# Substitutions in a minibinder against a VOC domain-containing protein

Target, a VOC domain-containing protein: MKRMHIHVAVENLGDSIRFYSAMFGNAEPAVLKADYCKWELTDPAVNFAISQRGAKPGVDHVGIQVETDAELAEMNARFAAAQLPVQIQTGTTCCYARSDKAWTIDPQGVAWETFKTLEAAPVYGRSREPSQPHAQSPAACCATGEKLAEESNEQH

Starting minibinder: QSSSYFRAYMRRLLEQLKDLLDNLKDWRDELRKSGDEKDADLIELLEEIIEWLEAFYNMMAAFMKAMS

The two are predicted to dock like this:
């Protein structure tokens, strides 16, 4: 089952967990940590994550969650056939999970992460610098993309 | 519920999600207009994502309205 992934940075995790849990009908989180919480909803099919790690509140990342290598390959082929760039990363740890992923850029410059979770991880993984949304810190759960001078867009 | 900061935060989040939704719809519509057969699978994916995001957005908006 594919899900749209939405990662939102929040100012207060406890208040946000209480609020979103109520919104989702008291659904139990799939991941619950001191600085991060994630729900995997079925209807709508959304992987919704929140974090309190010093980033500016608001949408931090978007993406597509897939469950199999075949689905990941299919998504990469769809983007490649449409002549979109695809950048592959394997076995990367972020957000308390190790995953295989691919990045592409939509026409508005928004970076999209397509990922297959391999296993839970005991650590958050690669940290984003809280005050550096434009750093060339590429691999993390990249933000919406347009806010930094990205090499893939128009370095030249 | 909580402070005016939380309401302002949620309003901004809904605006961000609405902008994303509108951009995805524009992308789908441009691909449809070009008629390139290579884009058929991407169009199908975009329609699926738009459906999920729109449902999620509407759920959040309705919940926020019920709380005001």

All structures and binding effects described here were inferred by computation, and none was measured.

## Aromatic residues around target F19

The substitution F6L was predicted to make the binder bind no differently from the starting design. In helix 1 of the binder, F6 lay against target F19, and leucine kept that contact, suggesting that an aromatic ring was not required here. The substitution was not carried forward.

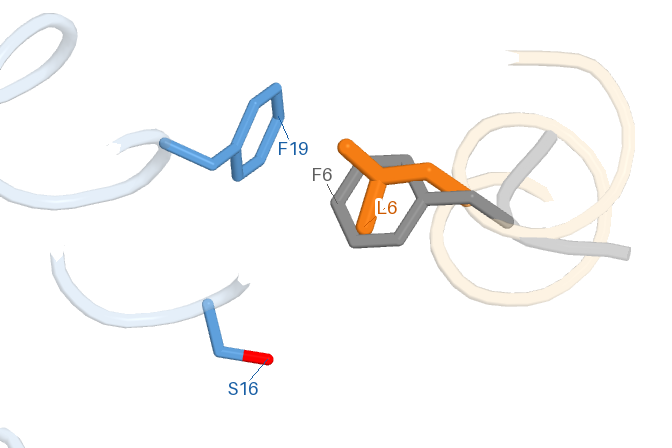
F6L beside target S16 and F19, with the old side chain in gray, the new one in orange and target residues in blue. Only one of the repeated predictions is pictured each time, with dashes for its possible hydrogen bonds; the text counts only contacts that most of the models share.

For F63L, in helix 2, predicted affinity was compromised. The phenylalanine had spanned target F19, A22 and M23, whereas leucine reached only M23, and binder Y9 also lost target P57. The broad ring probably covered this helical surface better than a smaller, branched side chain could. F63 was retained.

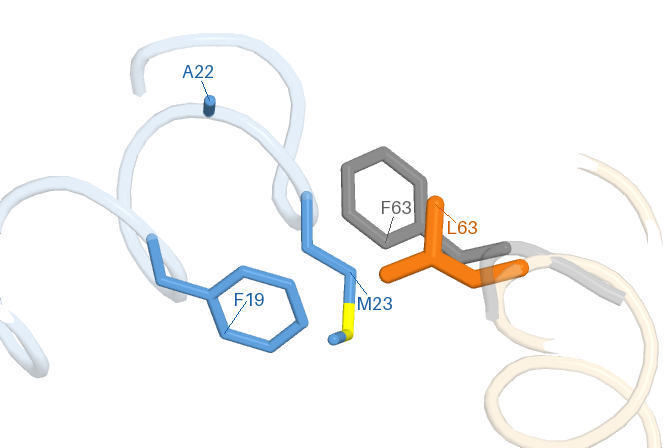
F63L with target F19, A22 and M23.

## Target R78 and the surfaces along the binder helices

Introduced into helix 2, D41E left modelled affinity about the same. Aspartate had rested against target R78, which the longer glutamate only grazed. Extra reach with the same negative charge brought no evident benefit, and the starting design remained the best so far.

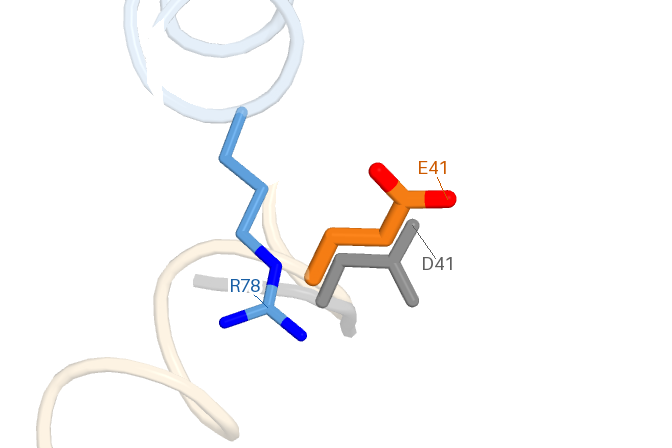
D41E next to target R78.

Together, Q16F and L24V in helix 1 were predicted to make little difference to binding. Q16 had hydrogen-bonded to the backbone of target V59. Phenylalanine gave up that bond but contacted both V59 and V62, while valine kept the contact of L24 with target W112. Binder Y9, L13 and I49 lost target P57, V8 and M4, respectively. The added nonpolar contact may have offset these losses, and neither substitution was kept.

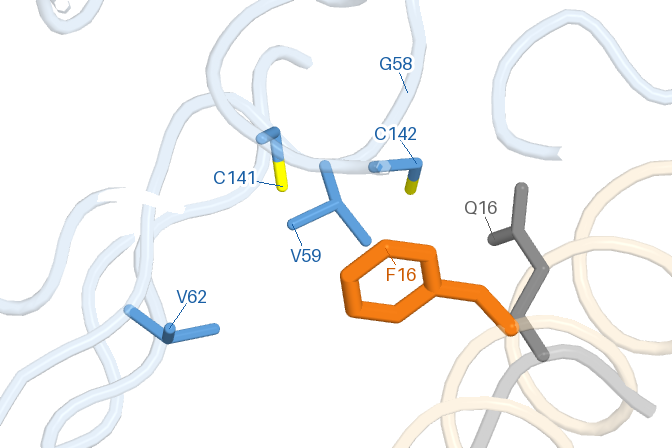
Q16F among target G58, V59, V62, C141 and C142.

Computed affinity for the Q1F and M60I mutant was reduced. At the binder's N terminus, phenylalanine lay against target R18 and F19, where glutamine had only brushed F19. In helix 2, isoleucine preserved the contact with target M23. However, binder L13 lost target V8 and binder L53 lost target M4, which may have outweighed the terminal gain. Neither substitution could be singled out, and both were dropped.

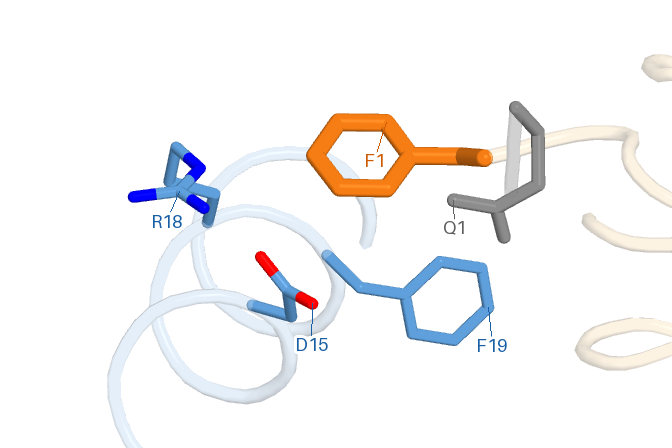
Q1F near target D15, R18 and F19.

Introduced together into helix 1, R12L and W27Y lowered predicted affinity. R12 had made no stable target contact, and leucine scarcely reached target P57. W27 had covered target L84, D106 and P107, of which tyrosine held only P107. Loss of the larger indole surface was the likelier cause, although it was not tested alone. Despite a new hydrogen bond from binder Y5 to target E11, the mutant was set aside.

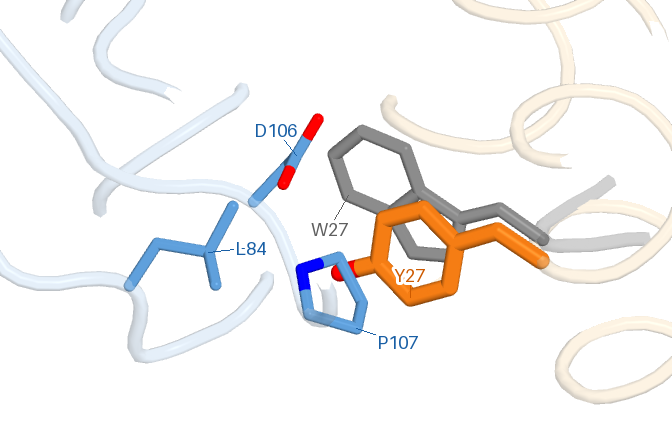
W27Y with target L84, D106 and P107.

With K38A and M67E in helix 2, the binder was expected to bind much as before. Lysine had lightly touched target A81, and alanine was similarly marginal beside A81 and A82. Glutamate lost the contact of M67 with target F19, suggesting that this contact near the helix end contributed little. The starting design was kept.

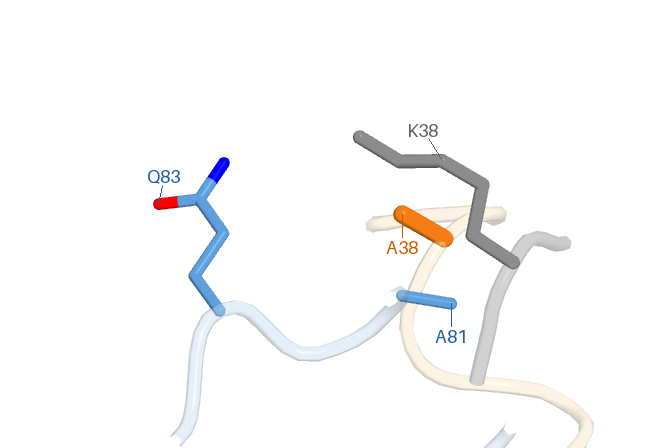
K38A near target A81 and Q83.

## The target's hydrophobic strands and neighboring helices

Predicted affinity for L13V, in helix 1, was essentially unaltered. Leucine had sat against target V8, while the shorter valine only skimmed V8, G58 and V59. Binder L17 gained a contact with target V59, possibly compensating. The substitution was not adopted.

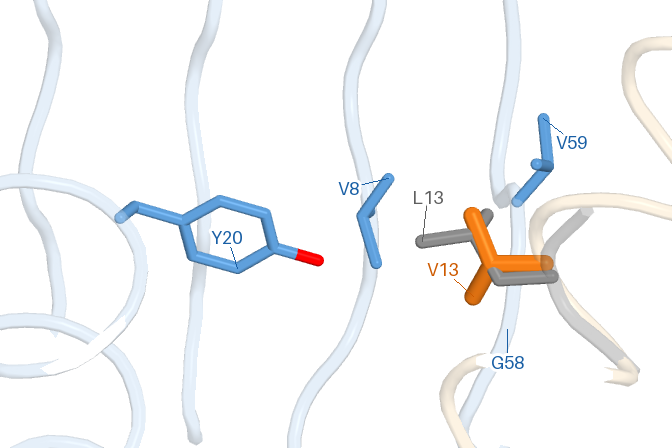
L13V with target V8, Y20, G58 and V59.

Introduced into helix 2, D39N and I49L improved predicted affinity. Asparagine removed a negative charge at a position that remained only marginally in touch with target A82. Leucine met the same target residues as isoleucine, M4, I64 and W112, and binder D41 gained a backbone hydrogen bond with target R78. Leucine's different branching and greater helix propensity may have suited this hydrophobic site, but the effects of the substitutions were not separated. This mutant became the best design so far.

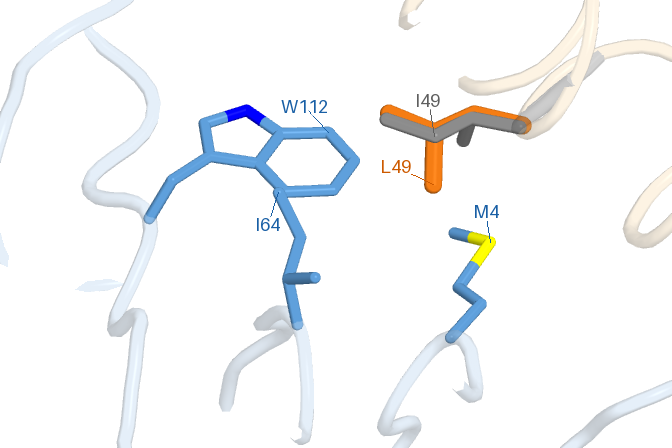
I49L against target M4, I64 and W112.

On this new background, M60Q in helix 2 was predicted to leave binding much the same. Glutamine, polar but similar in length to methionine, still lay against target M23. Binder Y9 exchanged target P57 for V8 and a hydrogen bond to Y20, binder L20 gained target M4, and binder M10 lost target Y20. These shifts appeared to balance, and M60 was retained.

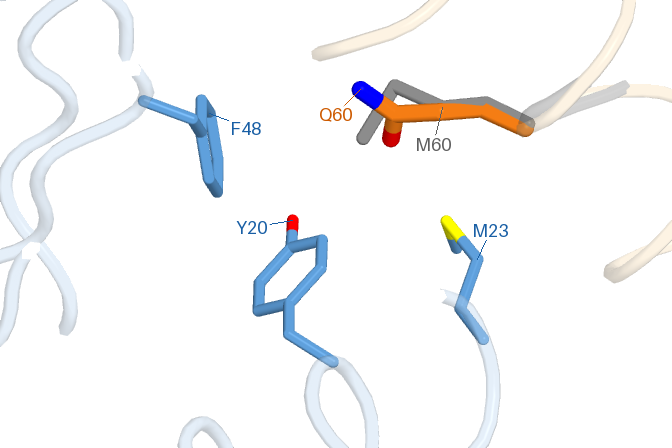
M60Q with target Y20, M23 and F48.

## The target helix bearing R78 and the binder's helix junction

For D41G, in helix 2, computed affinity was improved. Glycine gave up the side-chain contact with target R78 but kept the backbone hydrogen bond. Salt bridges appeared between binder E44 and target R78, and between binder E48 and target K2. Removing the side chain may have freed R78 to pair with E44, a pairing not seen when D41E kept an acid here in the starting design. D41G joined D39N and I49L in the best design so far.

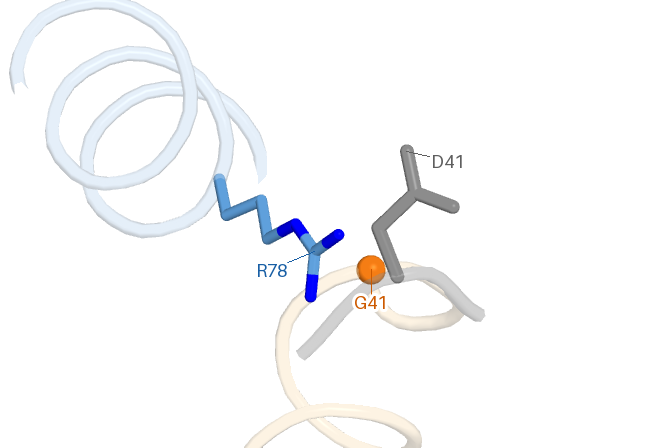
D41G next to target R78.

Introduced into helix 1, S34A conserved predicted affinity. Neither serine nor alanine made a lasting contact with the target, consistent with a position outside the interface. The substitution was not kept.

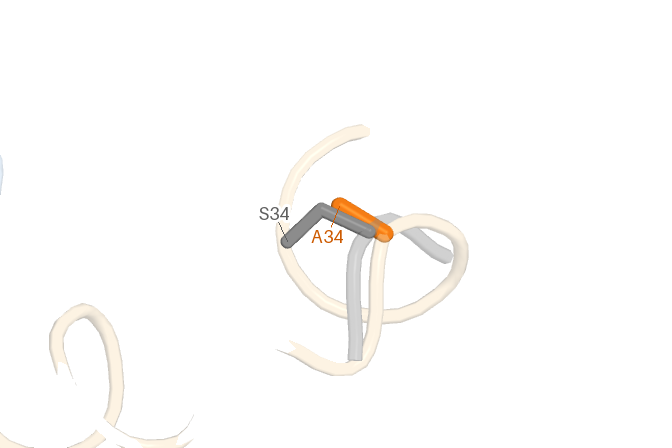
S34A, with no target residue close enough to be drawn.

L42H, in helix 2, was predicted to make the binder bind far worse. Leucine had nestled against target F79 and A82. Histidine kept both and added target L84, and binder L20 gained target V62, but the salt bridge from binder E48 to target K2 disappeared. Burying a polar imidazole among nonpolar side chains probably carried a cost that extra contact could not repay. L42 was retained.

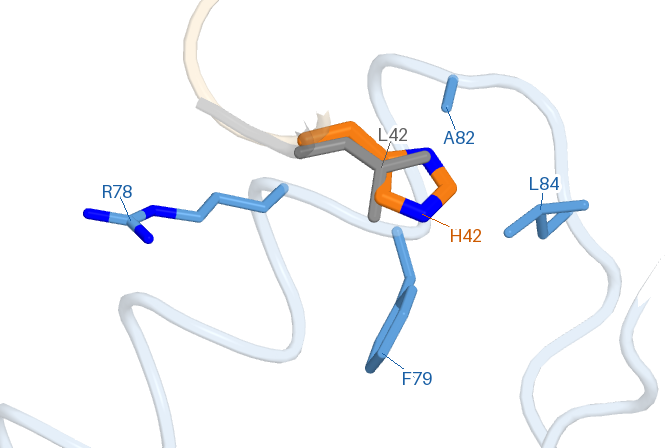
L42H among target R78, F79, A82 and L84.

## The surface from target F19 to V8 and M4

Modelled affinity for Y5A with L13T, both in helix 1, was about unchanged. Position 5 had no stable target contact with either side chain. Threonine maintained the contact of L13 with target V8, plausibly through its methyl group. Binder Y9 gained target V10, and binder F56 exchanged target I6 for M23. Position 13 again tolerated a smaller residue, but the pair was not adopted.

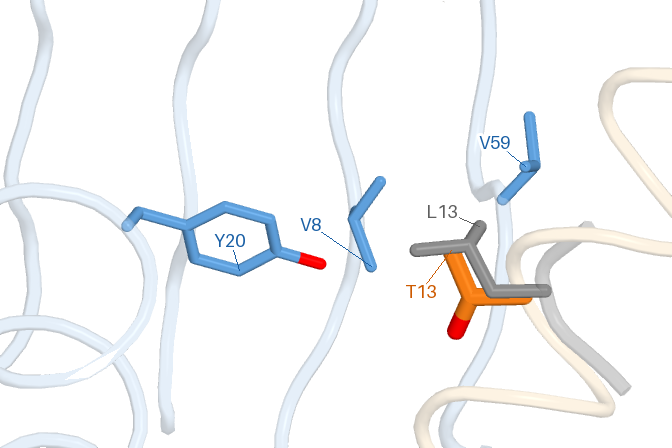
L13T with target V8, Y20 and V59.

Introduced together into helix 1, F6L and N23D gave a predicted affinity similar to that of the best design so far. Leucine again kept the contact with target F19, and aspartate lay against target Q108 as the similarly shaped asparagine had. Binder Y9 lost target P57 and binder M10 lost target Y20 without evident net cost. Neither substitution was carried forward.

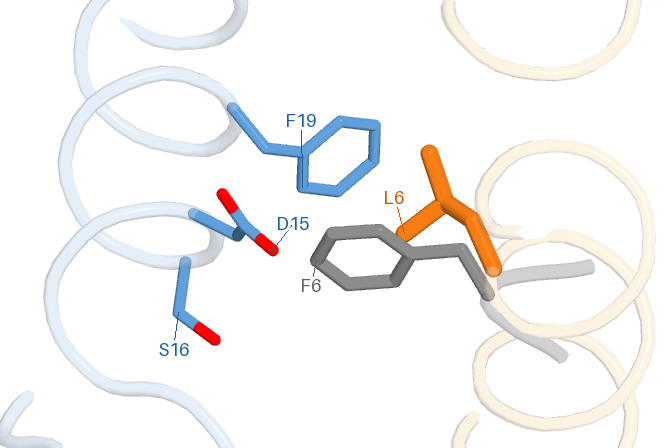
F6L beside target D15, S16 and F19.

M10V in helix 1 and K38R in helix 2 were together expected to make the binder bind no differently. Methionine had bridged target F19 and Y20, whereas valine reached only F19. Arginine, like lysine, merely grazed target A81 and A82, and also brushed Q83. Binder Y9 gained target V10. The contact with target Y20 again seemed dispensable, and the best design so far stood.

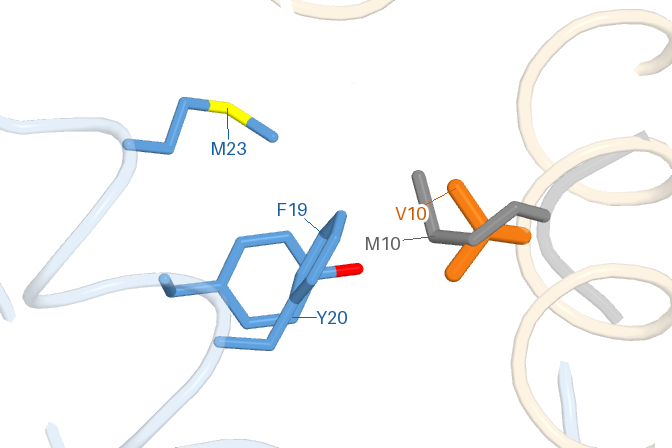
M10V with target F19, Y20 and M23.

For S2L with L53G, predicted affinity was essentially unaltered. In the binder's N-terminal loop, leucine reached target F19, where serine had had no stable partner. In helix 2, glycine lost most of the contact that L53 had made with target M4, and binder M67 lost target F19. A gain at one site may have masked a loss at the other, so L53 was not shown to be dispensable. The pair was not kept.

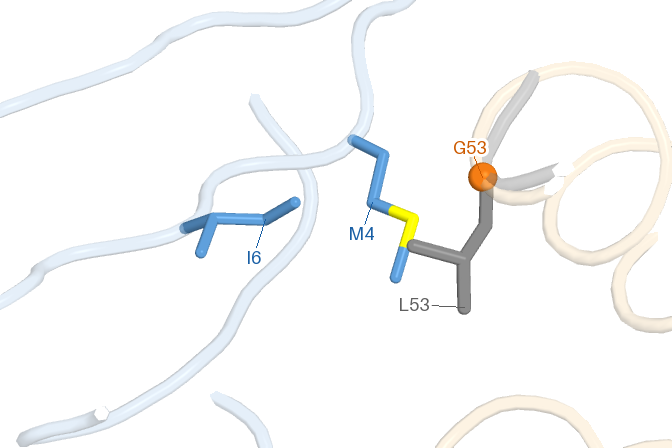
L53G near target M4 and I6.

## The interface as a whole

The best design overall carried D39N, I49L and D41G, and was predicted to bind far better than the starting design.

Its sequence: QSSSYFRAYMRRLLEQLKDLLDNLKDWRDELRKSGDEKNAGLIELLEELIEWLEAFYNMMAAFMKAMS

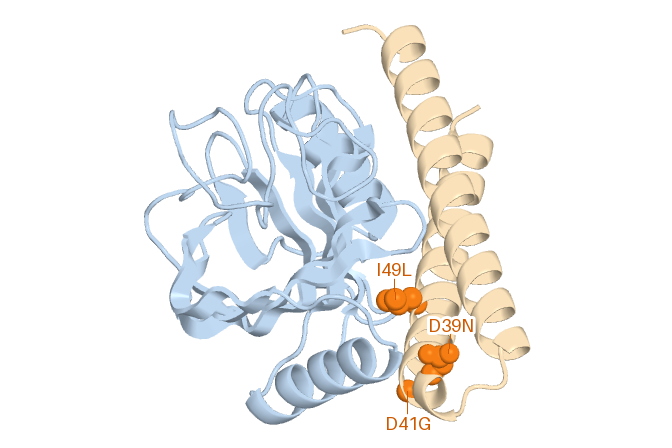
The whole final complex, with the target in pale blue, the binder in pale orange and the substitutions D39N, D41G and I49L as orange spheres.

The predictions favored a broad nonpolar face formed by both binder helices. In the confidently modelled final interface, binder L45 and L49 met target I64, and binder L20, L24 and L49 met target W112. Binder W52 covered target K2, R3, M4 and A45, while binder F56 occupied a patch including target I6, F24 and F48. Of these positions, only 24 and 49 were varied, so the importance of the others rested on their contacts alone.

The mutants pointed to a nonpolar leucine at binder position 42, against target F79 and A82, and an aromatic ring at 63, across target F19, A22 and M23. Paired substitutions supported, less directly, tryptophan at 27 and leucine at 49 together with asparagine at 39. Glycine was favored at 41, accompanied by salt bridges from binder E44 and E48 to target R78 and K2. Binder positions 6, 13 and 34 tolerated smaller side chains without benefit. The predictions disfavored shrinking the aromatic residue at 63, and probably the one at 27, as well as combining Q1F with M60I. Most strongly, they disfavored a polar histidine in the hydrophobic site at 42.